Biochemist: Which surface of the Ruminococcus exonuclease does this 91-residue minibinder cover?

Target: MKDEFVVIDITTNGLDEDAEIVSFAALRFENGVPTERFFEYVNSGAVLSDSVSEILGITDDTLQRYGTTMEDAYWQFIEFCYDSNLVTMHHDFDNKFIERIRKDYDLPALENRFTNLDTLFHLTFNRGYSTLFAEKQFGITTDETGSWRHLDVAGKAYIALSSKK

Starting binder: LFESIQKLLNQFISALAEGKKSGDFVEQAEKLLEEFVEEIDEEIEELEEEDDDEEDEEEKEQLREAIFFVEKLFDKALDRYAERRREKERQ

The predicted pose of the binder on its target:
Amino acid sequence: MKDEFVVIDITTNGLDEDAEIVSFAALRFENGVPTERFFEYVNSGAVLSDSVSEILGITDDTLQRYGTTMEDAYWQFIEFCYDSNLVTMHHDFDNKFIERIRKDYDLPALENRFTNLDTLFHLTFNRGYSTLFAEKQFGITTDETGSWRHLDVAGKAYIALSSKK
Amino acid sequence: LFESIQKLLNQFISALAEGKKSGDFVEQAEKLLEEFVEEIDEEIEELEEEDDDEEDEEEKEQLREAIFFVEKLFDKALDRYAERRREKERQ
């Protein structure tokens, strides 16, 4: 029996009703190690404020040059995640934005089983999930940067929690 | 609520952009984030102590989403800061 899961990370340009997904990312773990990566920018017309653009290290031009349509990005994301257990950092955040694009673009739901790290961290440590807290709590190190760092840390934190039987 | 997040983001961006000389820059930025998170958690706790209704539950969800978004952006800002230092070491 394989020990396989996929960590997902959805990035947006904000939190309000007009906010949109700007990238989908995922990292597959098999037998405790990362094996495959997925990343896709979205070119949907989302606007990045100067502050958000500086922090994310991407611009409107990045999204225009390298992004696909929302539909294409989401279908590729679904295909990568197909038949896998998904690990989310903050399920309610991810679900809020996925449900928004499902309605706006008439797209299917993710039918996967989810494990929400935020819930597990509240139950275990009486506080929510963050990448920084997880790194400190479990002594996790990574050579990755950007989205890959967040995905790598989340996957390792999930393994660490699962090992504490 | 969004105004508070925008101010926090501007503070982190300004500090990172200036490349401030500080042995504890990361620690100081982490402390500011912890203070923001604690302030929001206190508001959530106050809402939980009141007689709850649907409006309180929506407000608590929005506050939790704000914490997550700010923490995610803060983590990405630290990643960019680390990358800039690695690039300077290669030169």
């Amino acid at each position: 029996m394989k020990d396989e899961f996929v960590v997902i990370d959805i990035t947006t340009n904000g939190l309000d009703e007009d906010a949109e997904i700007v990238s989908f990312a995922a990292l597959r773990f098999e037998n405790g190690v990362p094996t495959e990566r997925f990343f896709e920018y979205v070119n949907s017309g989302a606007v990045l404020s100067d502050s958000v653009s500086e922090i994310l290290g991407i611009t409107d031009d990045t999204l225009q040059r390298y992004g696909t349509t929302m539909e294409d990005a989401y279908w590729q994301f679904i295909e990568f995640c197909y038949d896998s257990n998904l690990v989310t950092m903050h399920h309610d955040f991810d679900n809020k934005f996925i449900e928004r694009i499902r309605k706006d673009y008439d797209l299917p739901a993710l039918e996967n089983r989810f494990t929400n790290l935020d819930t597990l961290f509240h139950l275990t440590f009486n506080r929510g999930y963050s990448t920084l807290f997880a790194e400190k709590q479990f002594g996790i190190t990574t050579d990755e940067t950007g989205s890959w760092r967040h995905l790598d840390v989340a996957g390792k934190a999930y393994i660490a929690l699962s090992s504490k039987k | 609520l969004f105004e508070s997040i925008q101010k926090l983001l501007n503070q982190f961006i300004s500090a990172l952009a200036e490349g401030k000389k500080s042995g504890d820059f990361v620690e100081q930025a982490e402390k500011l984030l912890e203070e923001f998170v604690e302030e929001i958690d206190e508001e959530i706790e106050e809402l939980e102590e009141e007689d709850d209704d649907e409006e309180d539950e929506e407000e608590k969800e929005q506050l939790r989403e704000a914490i997550f978004f700010v923490e995610k952006l803060f983590d990405k800002a630290l990643d960019r800061y680390a990358e800039r230092r690695r690039e300077k070491e290669r030169q």

Structural biologist: Binder helices 1 and 3 meet the target helix around Ile55, and helix 3 also reaches target Phe93, Leu132 and His150. All structures and binding outcomes here are computed, not measured. Each mutant is compared with the parent, the best design so far.

Biochemist: Where does binder leucine 73 to arginine fall: stronger, weaker or unchanged?

Structural biologist: Predicted weaker. Leu73, in helix 3, rests against target Ile55. The mutant has no reliable pose, but a charge probably suits that hydrophobic spot poorly.

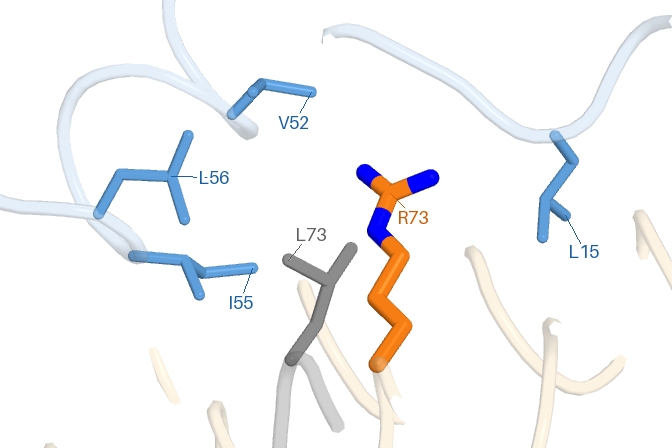
Leucine 73 to arginine, old side chain gray and new orange, with target Leu15, Val52, Ile55 and Leu56 in blue. Here and below, any dashes link polar atoms that lie close in one sampled model; some don't hold up in repeat predictions, and the text doesn't count them.

Biochemist: Does leucine 9 to glutamine make a weaker or stronger partner?

Structural biologist: Neither, by prediction, so the parent stays. Leu9, in helix 1, also touches target Ile55. A polar replacement seems tolerated, though its placement is uncertain.

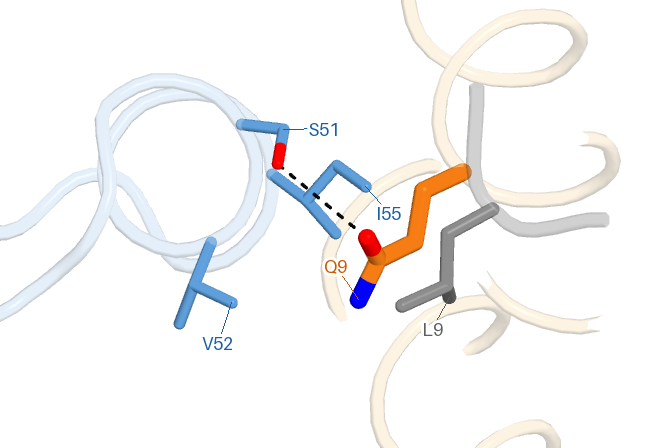
Leucine 9 to glutamine, with target Ser51, Val52 and Ile55.

Biochemist: Do glutamate 30 to alanine, alanine 77 to glutamine, aspartate 79 to phenylalanine and arginine 80 to tyrosine together weaken or strengthen association?

Structural biologist: They weaken it in the model. In the parent, Glu30 in helix 2 and Asp79 in helix 3 form salt bridges with target Lys136 and Arg149. Binder Ala77 grazes target Ile55, and Arg80 hydrogen-bonds to the target's Glu54 backbone. Losing polar links may hurt, but the mutant's contacts are unresolved.

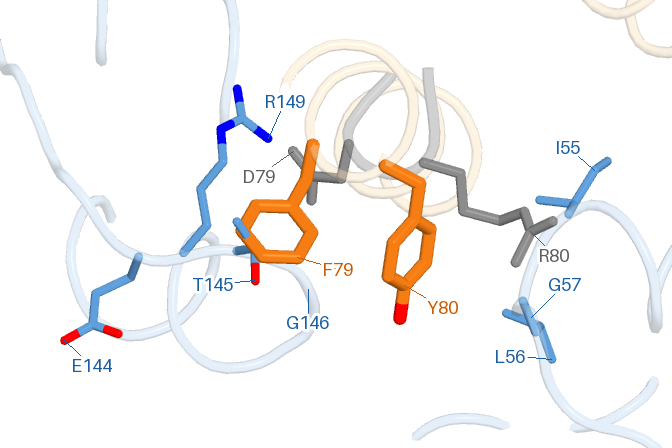
Arginine 80 to tyrosine and aspartate 79 to phenylalanine, overlaid on the parent's pose, with target Ile55, Gly57 and Arg149.

Biochemist: Which binds more tightly, the lysine 76 to asparagine mutant or the parent?

Structural biologist: The mutant, by a large predicted margin, and it becomes the parent. Lys76, in helix 3, lies against target Leu56 and His150 and hydrogen-bonds to Ser147. Asparagine nestles against target Ile55 and Leu56 and hydrogen-bonds to His150. A short, neutral amide probably fits this partly hydrophobic site better than a long, charged chain.

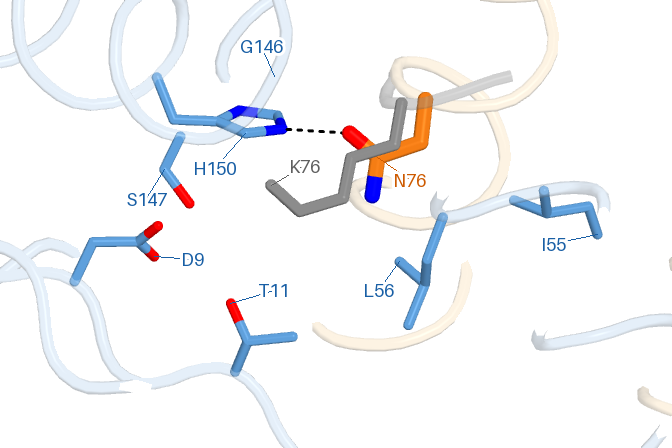
Lysine 76 to asparagine, with target Ile55, Leu56, Ser147 and His150.

Biochemist: Do glutamate 65 to tyrosine, asparagine 76 to methionine, aspartate 79 to asparagine and arginine 80 to serine leave affinity intact?

Structural biologist: No, predicted affinity drops sharply. In the parent, these helix 3 residues supply a salt bridge to target Lys96 and hydrogen bonds to target His150 and the Gly146 and Glu54 backbones. The mutant cannot be placed reliably, and no single substitution can be blamed.

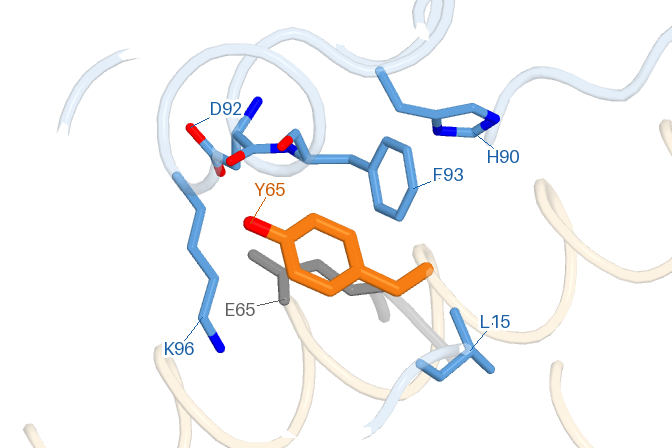
Glutamate 65 to tyrosine, with target Asp92, Phe93 and Lys96.

Biochemist: How would you class serine 14 to lysine: stronger, weaker or unchanged?

Structural biologist: Weaker, as computed. Neither side chain at this helix 1 position keeps a steady hold on the target, and binder Glu30 gains a salt bridge to target Lys136. The contacts don't explain the loss.

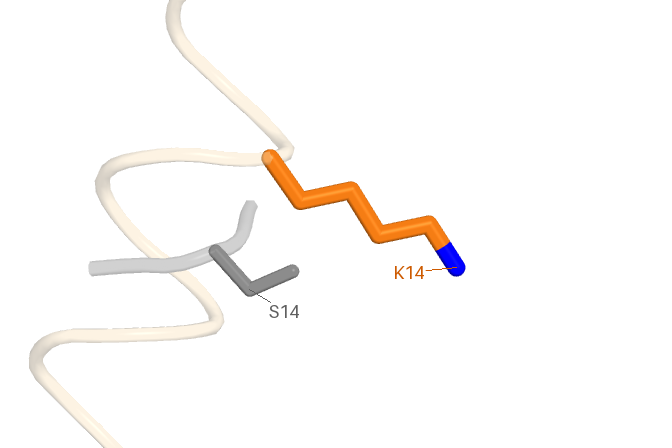
Serine 14 to lysine, with the parent overlaid on the new pose and no target residue close enough to draw.

Biochemist: With lysine 20 to asparagine, phenylalanine 68 to tryptophan, aspartate 79 to asparagine and arginine 80 to isoleucine, is the binder a weaker or stronger partner?

Structural biologist: Far weaker, the prediction suggests. The parent's Lys20, in helix 1, pairs with target Glu54, and its Phe68, in helix 3, sits against target Met89, His90 and Phe93. Tryptophan might crowd that patch, and isoleucine cannot reproduce Arg80's hydrogen bond, but no trustworthy pose supports either explanation.

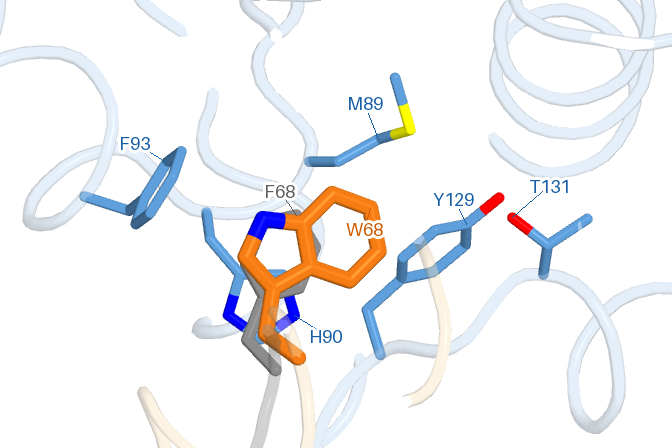
Phenylalanine 68 to tryptophan, with target Met89, His90 and Phe93.

Biochemist: Do glutamate 65 to alanine, glutamate 71 to tyrosine and arginine 84 to lysine weaken or strengthen association?

Structural biologist: They are predicted to weaken it. Along helix 3, Ala65 still touches target Phe93 but loses the salt bridge to Lys96. Binder Tyr71 trades a salt bridge with target Arg127 for a hydrogen bond, while Lys84 preserves the pairing with target Glu54. The lost charge pairs may outweigh hydrogen bonds gained elsewhere.

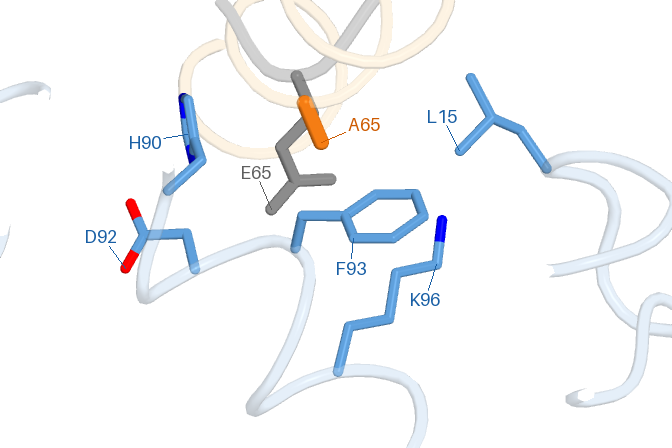
Glutamate 65 to alanine, with target Asp92, Phe93 and Lys96.

Biochemist: Take glutamate 61 to methionine, glutamate 71 to valine and leucine 73 to alanine. Does mutant or parent bind more tightly?

Structural biologist: The parent, by a wide computed margin. Removing binder Glu61 might ease repulsion from target Asp92, but valine cannot pair with target Arg127, and alanine offers target Ile55 little surface. That is inference, since the mutant's pose is uncertain.

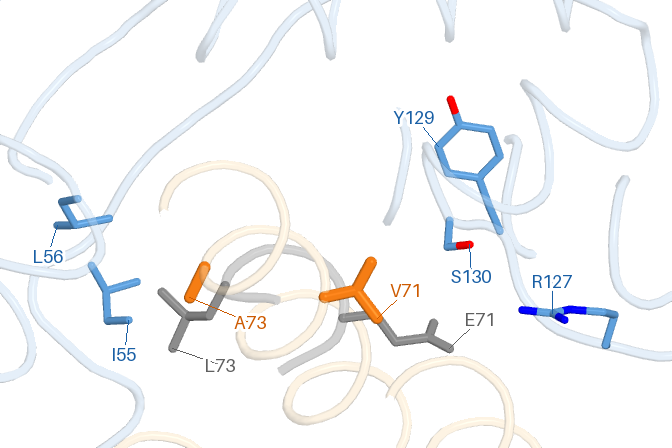
Glutamate 71 to valine and leucine 73 to alanine, with target Ile55, Arg127 and Ser130.

Biochemist: Is affinity unchanged by lysine 20 to leucine, valine 26 to glutamate and glutamate 71 to tyrosine?

Structural biologist: No, predicted affinity increases, and all three carry forward. Leu20 gives up a salt bridge but lies against target Glu54 and Ile55, while binder Ala17 and Lys21 also settle against Glu54. Glu26, in helix 2, makes no lasting contact. Tyr71 hydrogen-bonds to target Arg127 and leans on it. Closer helix 1 packing may help; Tyr71 also appears in a losing mutant, so its contribution is unclear.

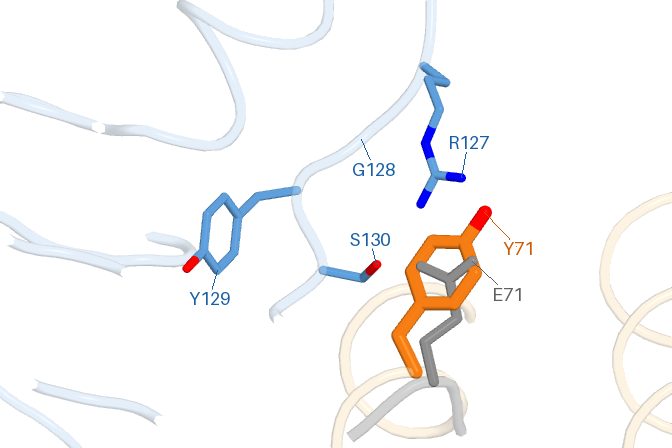
Glutamate 71 to tyrosine, with target Arg127 and Ser130.

Biochemist: Stronger, weaker or unchanged: glutamine 11 to asparagine, glutamate 65 to aspartate, phenylalanine 69 to tyrosine and aspartate 79 to glutamate?

Structural biologist: Essentially no predicted change, so the parent stays. Binder position 11 remains out of contact. Asp65, Tyr69 and Glu79 add hydrogen bonds, including to target His90 and the Gly14 and Gly146 backbones, while binder Leu20 leaves target Ile55. The new bonds may only repay the cost of stripping water from polar groups.

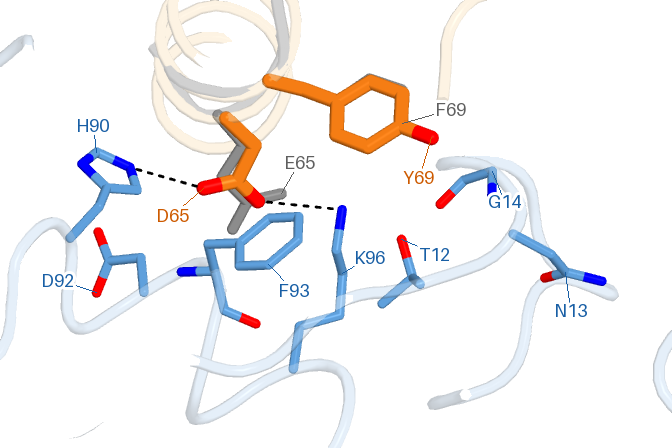
Glutamate 65 to aspartate and phenylalanine 69 to tyrosine, with target Gly14, His90, Phe93 and Lys96.

Biochemist: Do phenylalanine 2 to alanine, aspartate 52 to arginine, leucine 73 to methionine and aspartate 79 to glutamate make a weaker or stronger partner?

Structural biologist: Stronger in the model, and this becomes the parent. Binder loop positions 2 and 52 have no steady contacts before or after. Met73 reaches beyond target Ile55 to Val52 and Leu56. Glu79 keeps the salt bridge to target Arg149 and adds contact with Thr145 and the Gly146 backbone. Flexible methionine plausibly fills the hydrophobic patch better, though its effect is not isolated.

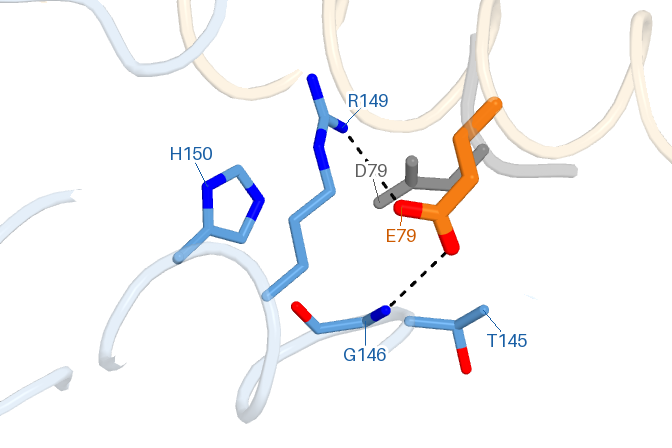
Aspartate 79 to glutamate, with target Thr145, Gly146 and Arg149.

Biochemist: Do leucine 16 to tyrosine, alanine 17 to leucine and methionine 73 to valine weaken or strengthen association?

Structural biologist: They weaken the modelled association. In helix 1, Tyr16 exchanges contact with target Ile55 for a hydrogen bond to Glu54, and Leu17 loses alanine's contacts with target Ser51, Glu54 and Ile55. Val73 reaches only target Ile55. Binder Leu20 and Lys21 also leave target Glu54, suggesting that added bulk displaces helix 1.

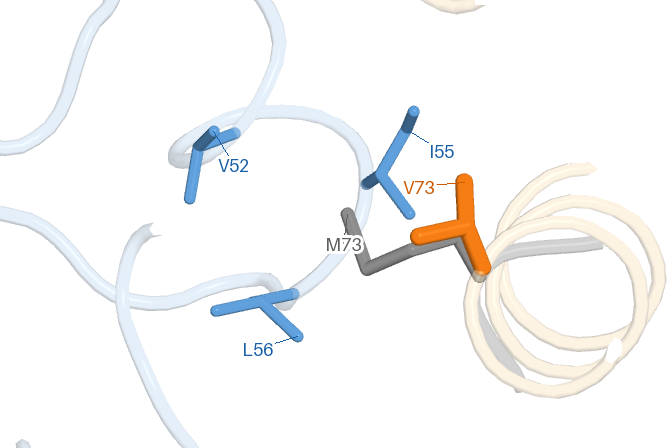
Methionine 73 to valine, with target Val52, Ile55 and Leu56.

Biochemist: Which binds more tightly, the leucine 78 to valine mutant or the parent?

Structural biologist: Neither; the predictions look equivalent, and the parent stays. In helix 3, Leu78 only brushes target Leu132, whereas valine sits against it. Binder Ala77 loses contact with target Ile55, perhaps offsetting that gain.

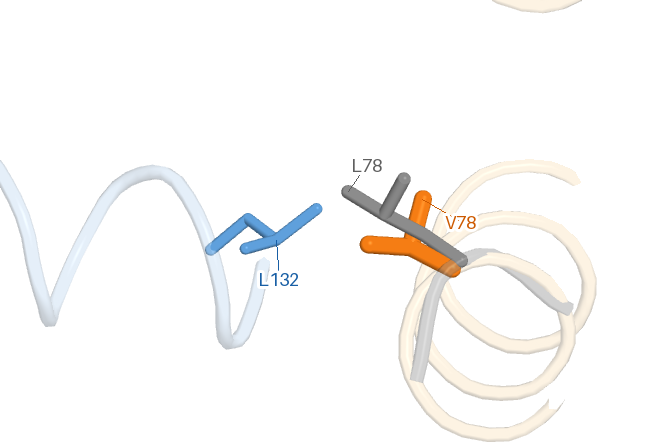
Leucine 78 to valine, with target Leu132.

Biochemist: Do glutamate 61 to tyrosine, phenylalanine 68 to asparagine, phenylalanine 69 to tyrosine and lysine 72 to tyrosine leave affinity intact?

Structural biologist: No, predicted affinity drops. In helix 3, Tyr61 removes a like charge near target Asp92, but Asn68 loses target Met89 and Phe93, and Tyr69 also loses Phe93. Tyr72 replaces the salt bridge to target Asp9 with hydrogen bonds to Asp9 and Thr11. Lost aromatic packing and charge pairing probably dominate.

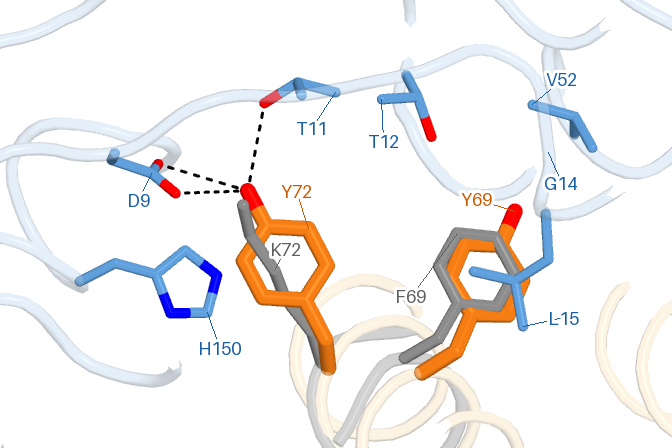
Lysine 72 to tyrosine and phenylalanine 69 to tyrosine, with target Asp9, Thr11, Gly14, Leu15 and His150.

Biochemist: Which design comes out best overall?

Structural biologist: The one carrying Ala2, Leu20, Glu26, Arg52, Tyr71, Met73, Asn76 and Glu79. It is predicted to bind far better than the start, with a confidently modelled interface.

Final binder: LAESIQKLLNQFISALAEGLKSGDFEEQAEKLLEEFVEEIDEEIEELEEEDRDEEDEEEKEQLREAIFFVYKMFDNALERYAERRREKERQ

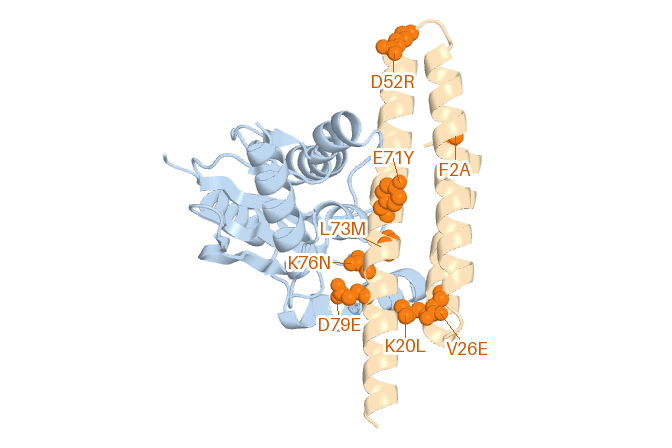
The final complex, target pale blue and binder pale orange, with side chains that differ from the start as orange spheres.

Biochemist: So what does this target want from a binder?

Structural biologist: The predictions favor an interface carried by helix 3, with the clearest evidence for a compact, neutral asparagine at 76, beside target His150. Combined substitutions suggest a long hydrophobic residue at 73 against target Val52, Ile55 and Leu56, phenylalanines at 68 and 69 against target Phe93, and, in helix 1, a small residue at 17 between leucines at 16 and 20.

Around these, the favored design pairs binder Glu65, Lys72, Glu79 and Arg84 with target Lys96, Asp9, Arg149 and Glu54, and keeps binder Arg80 bonded to the target backbone. The predictions argue against a charged or shortened side chain at 73, extra bulk at 16 and 17, and removing several polar links at once.